Target, a thioredoxin-like fold domain-containing protein from a Chlamydiota bacterium: MNKIEIFSAGCPLCEETIEHIKEKVCESCEVTVQDLYDPLIAKRARKYGVKRAPAVVVNGTLSPCCKSCQDINIAA

Starting antibody Fv, heavy chain (HC) and light chain (LC): VH: EVKLEESGGGLVQPGGSLKLSCAASGFTVSSSWMSWVRQTPDKRLELVAATAARSGKTYYPDSVKGRFTISRDRAKNTLYLQMSSLKSEDTAMYYCTRLDLYKGSYFAYWGQGTLVTVSA VL: DIVMTQSQKFMSTSVGDRVTVTCKASQNIMDKLAWYQQKPGQSPKGLIYSATNRVSGVPDRFIGSGSGTDFTLTISNVQSGDLAEYFCQQSISVLGTFGAGTKLELK

Computed backbone of the complex, before any changes:
């Protein structure tokens, strides 16, 4: 089971990213949308090296999951 | 070349209805984040409807929620705004817009606008 | 709603001057701010996205800056063609909101 975290500010691209990943992930993937306006989530995002929204983290790292993460414009 | 062309504006009585059209070329409406933005006579700009590219979810501010419906026709590559229960406050130039999602989600493309006047 | 405030409705200037248009957001919008130019009888035109990035074809004398809540658009070496209305807009929400506009007029 892959654990996928999508860090979102609620923007249009964030919404498109969430929908894209939900369409492409396998049935055993667990997808969690993480609100960057939550201070605890913002701290968690910084630990992963997240610098822009949206960002996708798979099992604690910025990596492809299943079939969907390559469409996401994430700067390392 | 991206092109957006609004039509269907006009004079309407309070409580009336009107349907605006936006014919698009150079891109596919049904795969784009599309919006209607109006400009009132005092020049204020207000987004009144948006529809998401992938899901087709629709979004409305409280000022028009329940009265306006954004939709699209895939075969005609056309965006619509159905307006009902119109009020004098709805008098504005209505613009069809498309976001550039990967450039900060700004309103990158605008039509010429179509004027809606709500007057008794 | 996120309120965008442009405190000056009008600004008078002369060709060759430097002017600064300000915009304040009611909450942190990160860098998700756009600037638009509108000339009489025309539709709005994007100038700046993500607070600092010029839209293709916009002259480099247009400079966007700021983050969080306080943003500026600086126009150096003002030309007669820059006499227009300027709007800021937050793009952090699916329901993006606009400032009321700042009209740049020639003295």
């Amino acid at each position: 089971m892959n654990k996928i975290e999508i860090f979102s500010a609620g923007c249009p691209l964030c919404e498109e990213t969430i929908e894209h990943i939900k369409e492409k992930v396998c049935e055993s993937c667990e997808v969690t949308v993480q609100d960057l306006y939550d201070p605890l989530i913002a701290k968690r995002a910084r630990k992963y090296g997240v610098k822009r929204a949206p960002a996708v983290v798979v099992n604690g790292t910025l990596s492809p999951c299943c079939k969907s993460c390559q469409d996401i414009n994430i700067a390392a | 070349e991206v092109k957006l062309e609004e039509s269907g504006g006009g004079l309407v009585q309070p409580g009336g209805s009107l349907k605006l059209s936006c014919a698009a070329s150079g891109f596919t409406v049904s795969s784009s984040w599309m919006s209607w933005v109006r400009q009132t006579p005092d020049k204020r700009l207000e987004l009144v409807a948006a529809t998401a590219a992938r899901s087709g979810k629709t979004y409305y501010p409280d000022s028009v929620k329940g009265r306006f419906t954004i939709s699209r026709d895939r075969a005609k590559n056309t965006l619509y705004l159905q307006m009902s229960s119109l009020k004098s406050e709805d008098t504005a130039m209505y613009y069809c817009t498309r976001l550039d999602l990967y450039k900060g989600s700004y309103f990158a493309y605008w039509g010429q606008g179509t004027l809606v006047t709500v007057s008794a | 709603d996120i309120v965008m405030t442009q405190s000056q409705k009008f600004m008078s200037t002369s060709v060759g001057d430097r002017v600064t248009v300000t915009c304040k957001a009611s909450q942190n919008i990160m860098d998700k701010l756009a600037w638009y130019q509108q000339k009489p009888g025309q539709s709005p035109k994007g100038l700046i996205y993500s607070a600092t990035n010029r839209v293709s074809g916009v002259p480099d004398r247009f400079i966007g800056s700021g983050s969080g809540t306080d943003f500026t658009l600086t126009i150096s070496n003002v030309q007669s063609g820059d006499l227009a209305e300027y709007f800021c807009q937050q793009s952090i929400s699916v329901l993006g909101t606009f400032g009321a506009g700042t009209k740049l007029e020639l003295k």

The site on the target combines a loop at Ala9 to Cys11, a helical stretch running from Pro12 and Leu13 through several glutamates, and another loop carrying Tyr37. Numbering is sequential along each chain, and residues without an HC or LC label belong to the target. Every structure and binding effect here is a computational prediction, with no experiment behind it. The baseline is the best design so far, and each candidate is built from it and compared with it.

Q: What happens with HC Leu101 to Val, HC Ser105 to Gly and LC Ile92 to Val?

A: This candidate is expected to hurt badly. In CDR-H3, HC Leu101 rests against Pro12, Leu13 and Glu16, and HC Ser105 against Pro12. LC Ile92, in CDR-L3, meets Ala9 and Tyr37. Trimming all three may loosen the fit, but the candidate cannot be placed reliably, so its contacts are unknown.

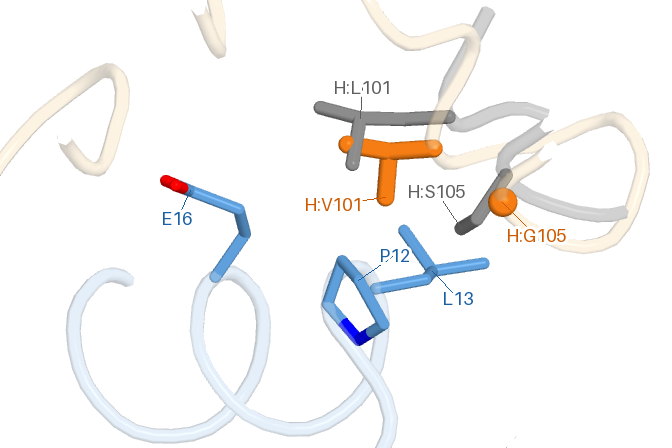
HC Leu101 to Val and HC Ser105 to Gly are overlaid on the baseline pose, with old side chains gray, new ones orange, and target Pro12, Leu13 and Glu16 blue. Only one of the repeated predictions is pictured each time, with dashes for its possible hydrogen bonds; a bond that most other predictions lack is treated as absent in the text.

Q: How about HC Tyr102 to Gln, LC Met30 to Val and LC Ile92 to Leu?

A: Together they are expected to hurt. HC Tyr102 in CDR-H3 covers Leu13, while LC Met30 in CDR-L1 and LC Ile92 both touch Ala9. Polar glutamine may suit a leucine neighbour less well than a ring does, though the uncertain pose leaves this unconfirmed.

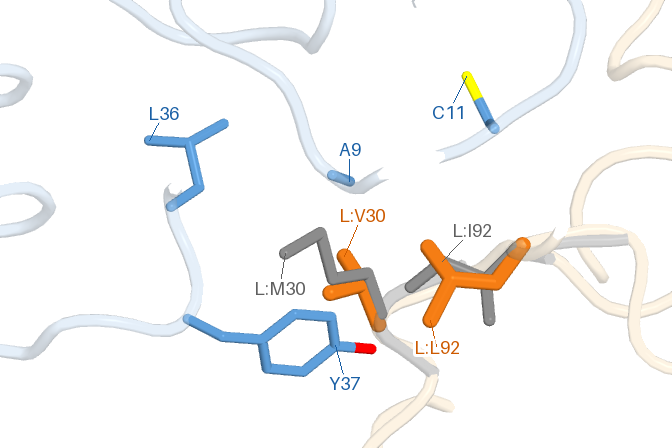
LC Ile92 to Leu and LC Met30 to Val are overlaid on the baseline pose near Ala9, Cys11, Leu36 and Tyr37.

Q: What comes of HC Ala53 to Arg, HC Ser105 to Phe and LC Met30 to Ile?

A: They are expected to hurt a great deal. HC Ala53, in CDR-H2, hydrogen-bonds to Glu16 through its backbone, and HC Ser105 sits against Pro12. Much larger side chains could crowd either spot, but no dependable pose emerges to show it.

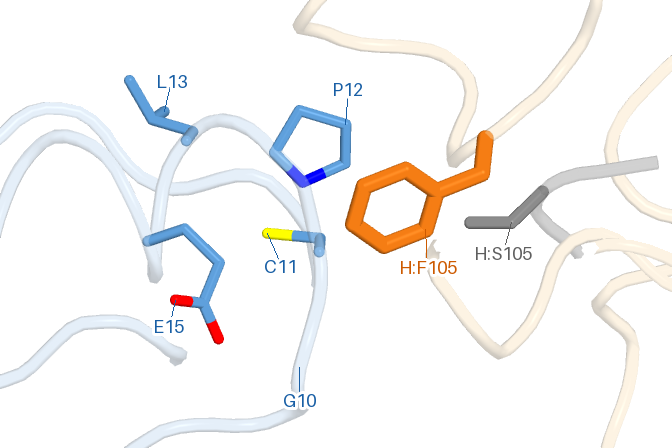
HC Ser105 to Phe is shown with target residues Gly10 to Leu13 and Glu15.

Q: What about HC Ala53 to Val, LC Gln27 to Ile and LC Ile29 to Val?

A: The combination is expected to help, and it becomes the baseline. HC Val53 keeps the backbone bond to Glu16 and adds side-chain contact with it. In CDR-L1, LC Ile27 lies against Tyr37, which the glutamine only grazes, while LC position 29 stays marginal. Added nonpolar contact plausibly explains the gain, though no substitution is tested alone.

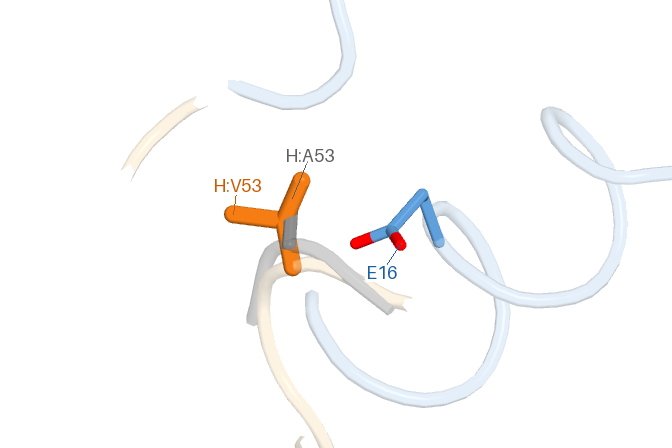
HC Ala53 to Val is shown beside Glu16.

Q: What does HC Arg54 to Phe do?

A: It is expected to hurt. HC Arg54, in CDR-H2, lies along Glu19 and His20 and forms a salt bridge with Glu23. Phenylalanine touches all three and keeps the backbone bond to Glu16, but has no charge. The lost bridge is the likely cost, despite a new one between HC Lys57 and Glu19.

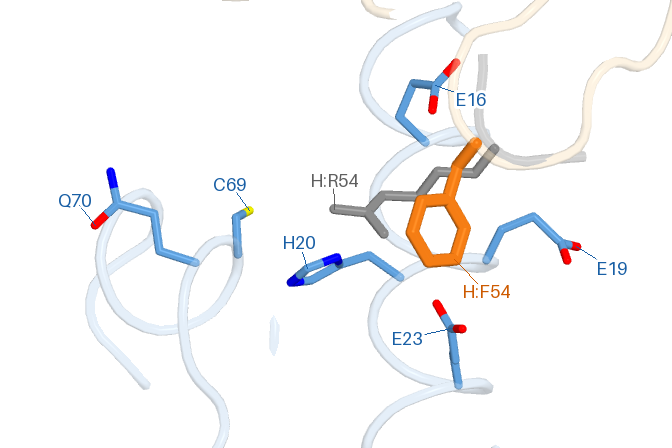
HC Arg54 to Phe is shown with Glu16, Glu19, His20 and Glu23.

Q: And HC Arg54 to Tyr, with LC Ile27 to Phe and LC Met30 to Ile?

A: This set is expected to hurt severely. Tyrosine cannot replace the charge facing Glu23, and the LC substitutions reshape side chains that touch Tyr37 and Leu36. With the pose unresolved, their separate effects are unclear.

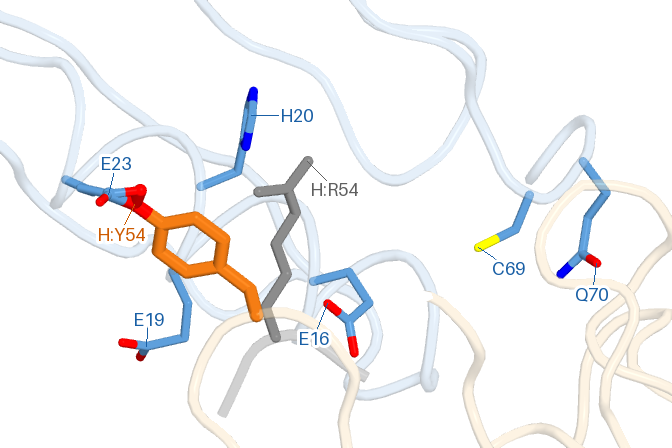
HC Arg54 to Tyr is shown with Glu16, Glu19, His20 and Glu23.

Q: What is the effect of HC Ser55 to Gly?

A: Removing this side chain is expected to hurt. The CDR-H2 serine rests against Glu19, whereas glycine holds no lasting contact with the target. That loss, perhaps with extra loop flexibility, would account for the result.

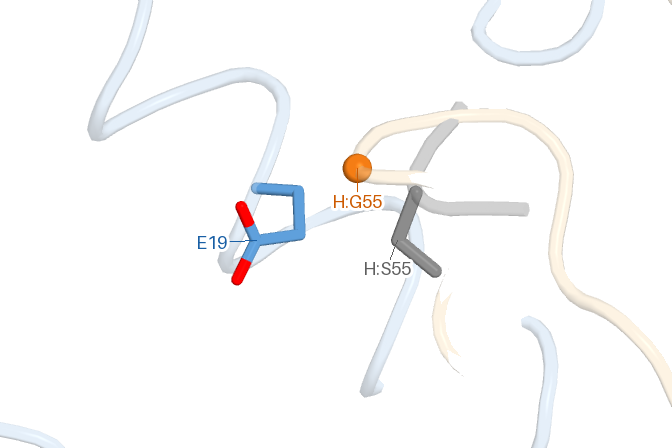
HC Ser55 to Gly is shown next to Glu19.

Q: How do HC Trp33 to Phe, HC Ser105 to Thr and LC Ser91 to Met fare?

A: They are expected to hurt substantially. HC Trp33, in CDR-H1, spans Pro12, Glu15 and Glu16, and a smaller ring may cover less. The other two add bulk near Pro12, which LC Ser91 in CDR-L3 just brushes. The candidate has no trustworthy placement to check these ideas against.

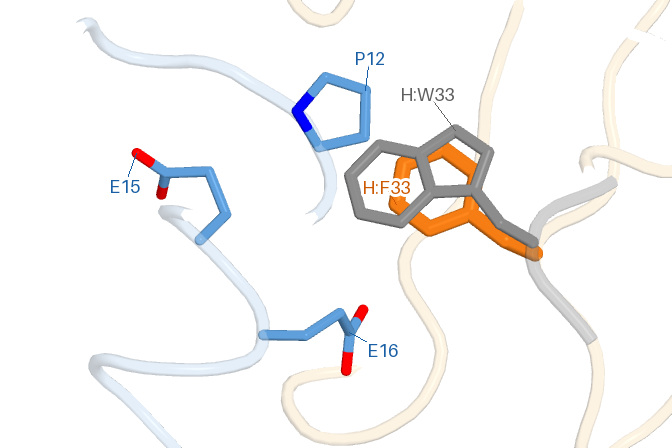
HC Trp33 to Phe is shown with Pro12, Glu15 and Glu16.

Q: What follows from HC Trp33 to Tyr, HC Val53 to Ala and LC Ile92 to Leu?

A: Again the candidate is expected to hurt badly. It shrinks both HC side chains lying against Glu16 and alters the branching of the LC residue beside Ala9. Lost coverage is a possible cause, but the new contacts cannot be determined.

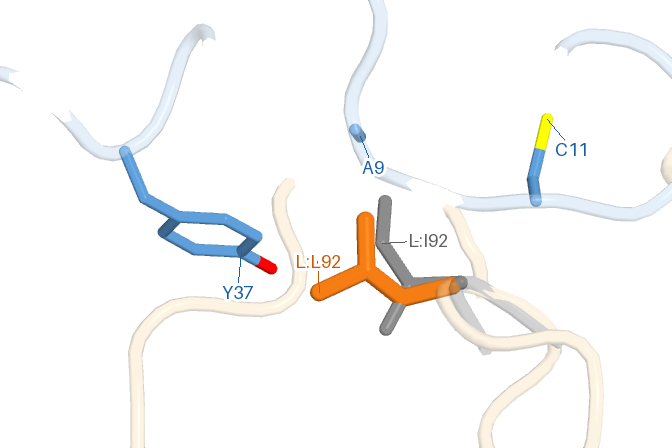
LC Ile92 to Leu is overlaid on the baseline pose near Ala9, Cys11 and Tyr37.

Q: What about HC Trp33 to Leu, HC Tyr59 to Lys and HC Tyr102 to Gln?

A: Exchanging these aromatics is expected to hurt greatly. The rings over Pro12 and Leu13 disappear, as does the CDR-H2 tyrosine skimming Glu15. Lysine could in principle pair with that glutamate, but the prediction settles on no clear arrangement.

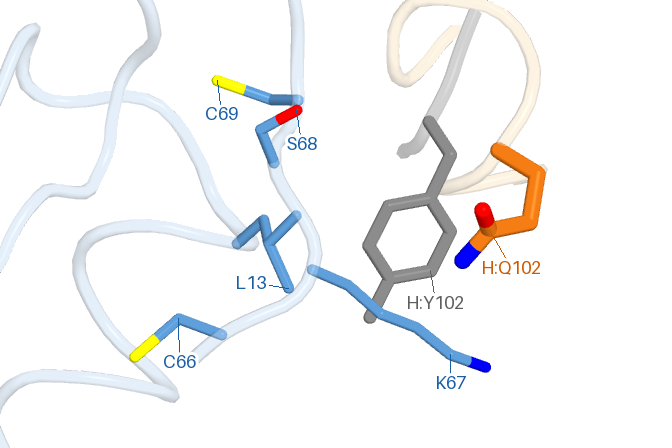
HC Tyr102 to Gln is shown with Leu13 and the target's Cys66 to Cys69.

Q: What does LC Ile92 to Val do alone?

A: It is expected to help, and the baseline now includes it. Valine gives up contact with Ala9 but keeps the backbone-to-backbone hydrogen bond with Cys11, and LC Met30 gains contact with Tyr37. The shorter side chain may let these loops settle together. This hints that the first candidate suffers from its HC substitutions, although its background differs.

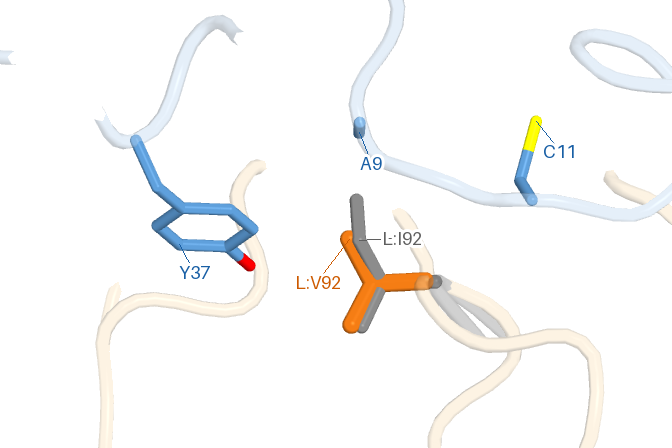
LC Ile92 to Val is shown with Ala9, Cys11 and Tyr37.

Q: How about HC Trp33 to Phe, HC Arg54 to Asn and LC Ser93 to Asn?

A: These are expected to hurt heavily. The ring over Pro12 shrinks, the charge facing Glu23 goes, and a CDR-L3 residue at the edge of Gly10 to Pro12 grows. Any could contribute, and the pose is too uncertain to say more.

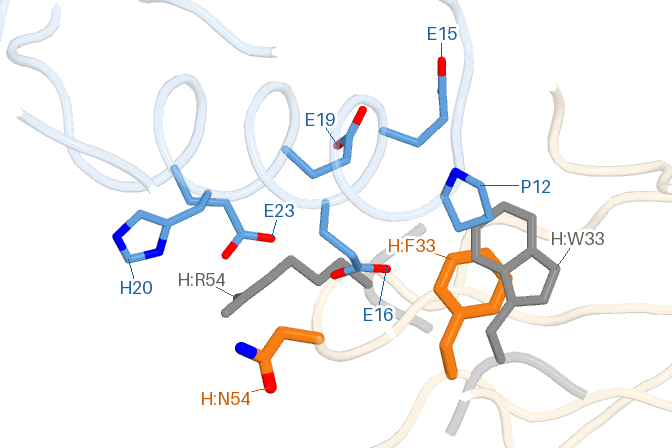
HC Arg54 to Asn and HC Trp33 to Phe are shown along the target helix from Pro12 to Glu23.

Q: What happens with HC Arg54 to Gln, HC Ser55 to Asn and LC Ser93 to Gly?

A: The trio is expected to hurt considerably. HC Gln54 keeps the Glu16 bond and its contacts with Glu19 and His20, but loses the Glu23 salt bridge. HC Asn55 still meets Glu19, and LC Gly93 remains peripheral. The missing bridge is the visible change, though it may not explain so large a drop.

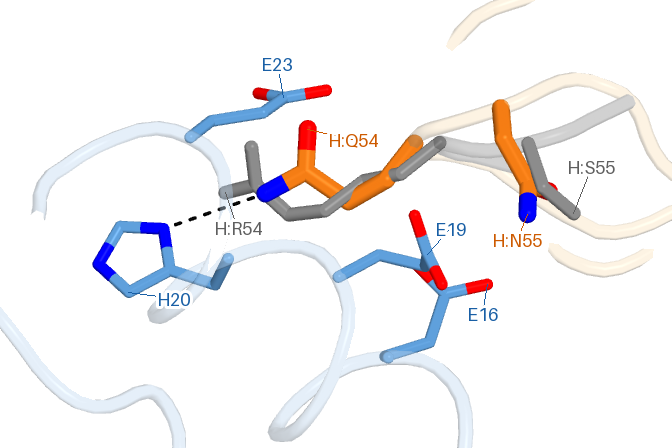
HC Arg54 to Gln and HC Ser55 to Asn are shown with Glu16, Glu19, His20 and Glu23.

Q: And HC Val53 to Phe, HC Arg54 to Gln and LC Asn28 to Gln?

A: This candidate is expected to hurt. HC Phe53 preserves the Glu16 contacts, and LC Gln28 in CDR-L1 retains the backbone bond to Tyr37. However, HC Gln54 reaches neither His20 nor Glu23, HC Leu101 leaves Glu16, and LC Met30 leaves Tyr37. The result is consistent with a need for charge at HC position 54.

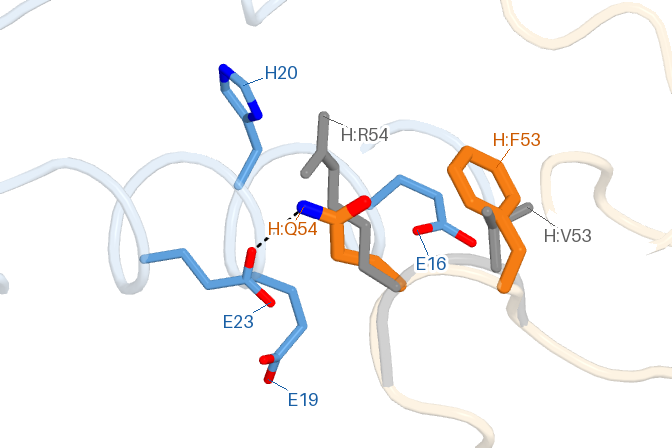
HC Arg54 to Gln and HC Val53 to Phe are shown with Glu16, Glu19, His20 and Glu23.

Q: What comes of HC Val53 to Ala, LC Ile27 to Gln and LC Val92 to Ile?

A: Restoring these starting residues is expected to hurt sharply. HC Ala53 keeps only its backbone bond to Glu16, and LC Gln27 and LC Met30 draw back from Tyr37. LC Ile92 picks up Ala9 and Tyr37, and HC Arg54 leans on Glu16, apparently without compensating.

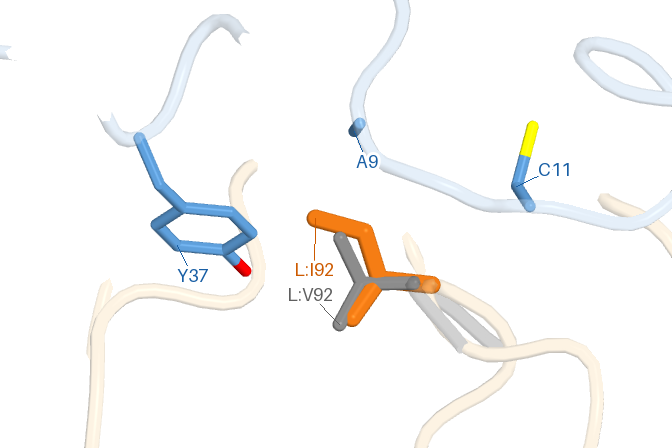
LC Val92 to Ile is shown with Ala9, Cys11 and Tyr37.

Q: How do HC Ser55 to Gln, HC Leu99 to Pro and LC Ser93 to Phe fare?

A: They are expected to hurt a great deal. HC Leu99 touches Pro12, and proline there could distort CDR-H3. The other substitutions add bulk beside Glu19 and the Gly10 loop. Without a credible pose, these remain possibilities.

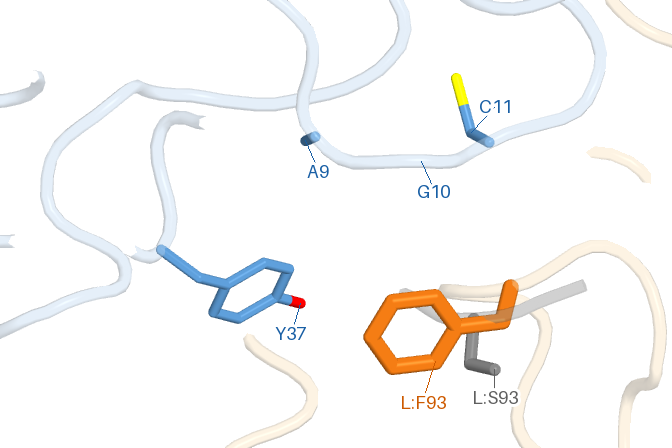
LC Ser93 to Phe is shown with Ala9, Gly10, Cys11 and Tyr37.

Q: What about HC Lys57 to Arg, LC Ser50 to Tyr and LC Gly96 to Ile?

A: The set is expected to help and is adopted as the baseline. None of the old residues touches the target consistently. LC Tyr50, in CDR-L2, now lies against Arg52, LC Ile96 in CDR-L3 grazes Pro12, and HC Arg57 in CDR-H2 still makes no lasting contact. HC Leu101 loses Glu16, and LC Met30 loses Leu36. Aromatic rings pair well with arginine, so the tyrosine may contribute, but its share is not isolated.

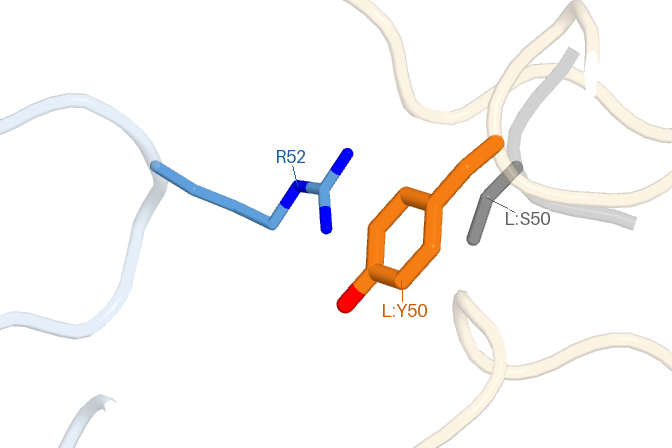
LC Ser50 to Tyr is shown beside Arg52.

Q: What is the effect of HC Tyr59 to Glu, LC Tyr50 to Lys and LC Ser91 to Asn?

A: These are expected to hurt badly. They put a negative charge near Glu15, a positive one near Arg52, and a larger side chain by Cys11 and Pro12. Repulsion between like charges is plausible, though the candidate cannot be positioned with confidence.

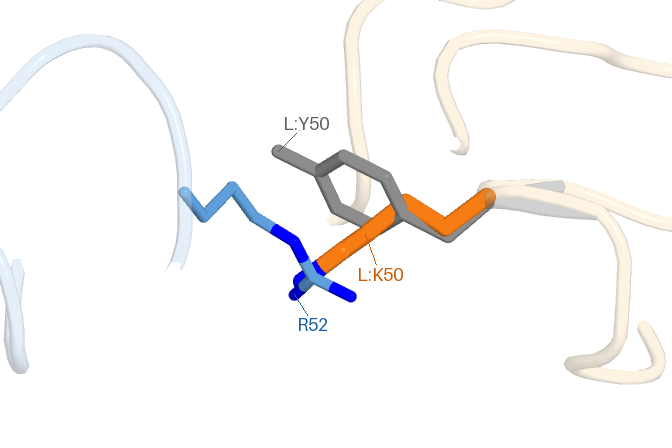
LC Tyr50 to Lys is overlaid on the baseline pose beside Arg52.

The best design overall carries HC Val53 and HC Arg57, with LC Ile27, LC Val29, LC Tyr50, LC Val92 and LC Ile96. It is predicted to be far better than the start, and its interface is modelled with confidence.

Its sequence: VH: EVKLEESGGGLVQPGGSLKLSCAASGFTVSSSWMSWVRQTPDKRLELVAATAVRSGRTYYPDSVKGRFTISRDRAKNTLYLQMSSLKSEDTAMYYCTRLDLYKGSYFAYWGQGTLVTVSA VL: DIVMTQSQKFMSTSVGDRVTVTCKASINVMDKLAWYQQKPGQSPKGLIYYATNRVSGVPDRFIGSGSGTDFTLTISNVQSGDLAEYFCQQSVSVLITFGAGTKLELK

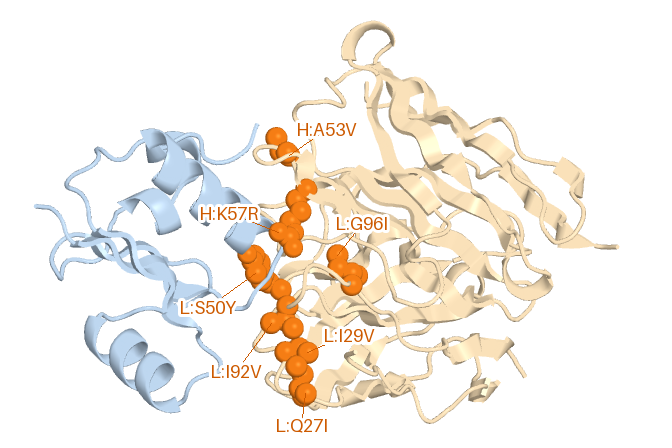
The whole final complex shows the target in pale blue, the binder in pale orange, and side chains that differ from the start as orange spheres.

Along the target's helix, the predictions favor broad nonpolar cover over Pro12 and Leu13, supplied by HC Trp33, HC Leu99, HC Leu101 and HC Tyr102, with a small HC Ser105 alongside. Support for these comes from their contacts and from combined substitutions. Toward the acidic end, the favored residues are a compact HC Val53 against Glu16, a positive HC Arg54 reaching Glu23, and HC Ser55 touching Glu19.

At the target's loops, the predictions favor valine over isoleucine at LC position 92, with its backbone bonded to Cys11, and nonpolar LC Ile27 and LC Met30 around Tyr37. Backbone bonds also join LC Asn28 to Tyr37 and LC Val94 to Gly10. Arg52 is met by the ring of LC Tyr50 and a salt bridge from LC Asp31, while LC Lys32 hydrogen-bonds to the backbone of the target's Ala53.

The clearest things to avoid are losing the charge at HC position 54 and removing the side chain at HC position 55. Less directly, the predictions also discourage shrinking HC Trp33, crowding the small residues near Pro12, and placing like charges opposite Glu15 or Arg52.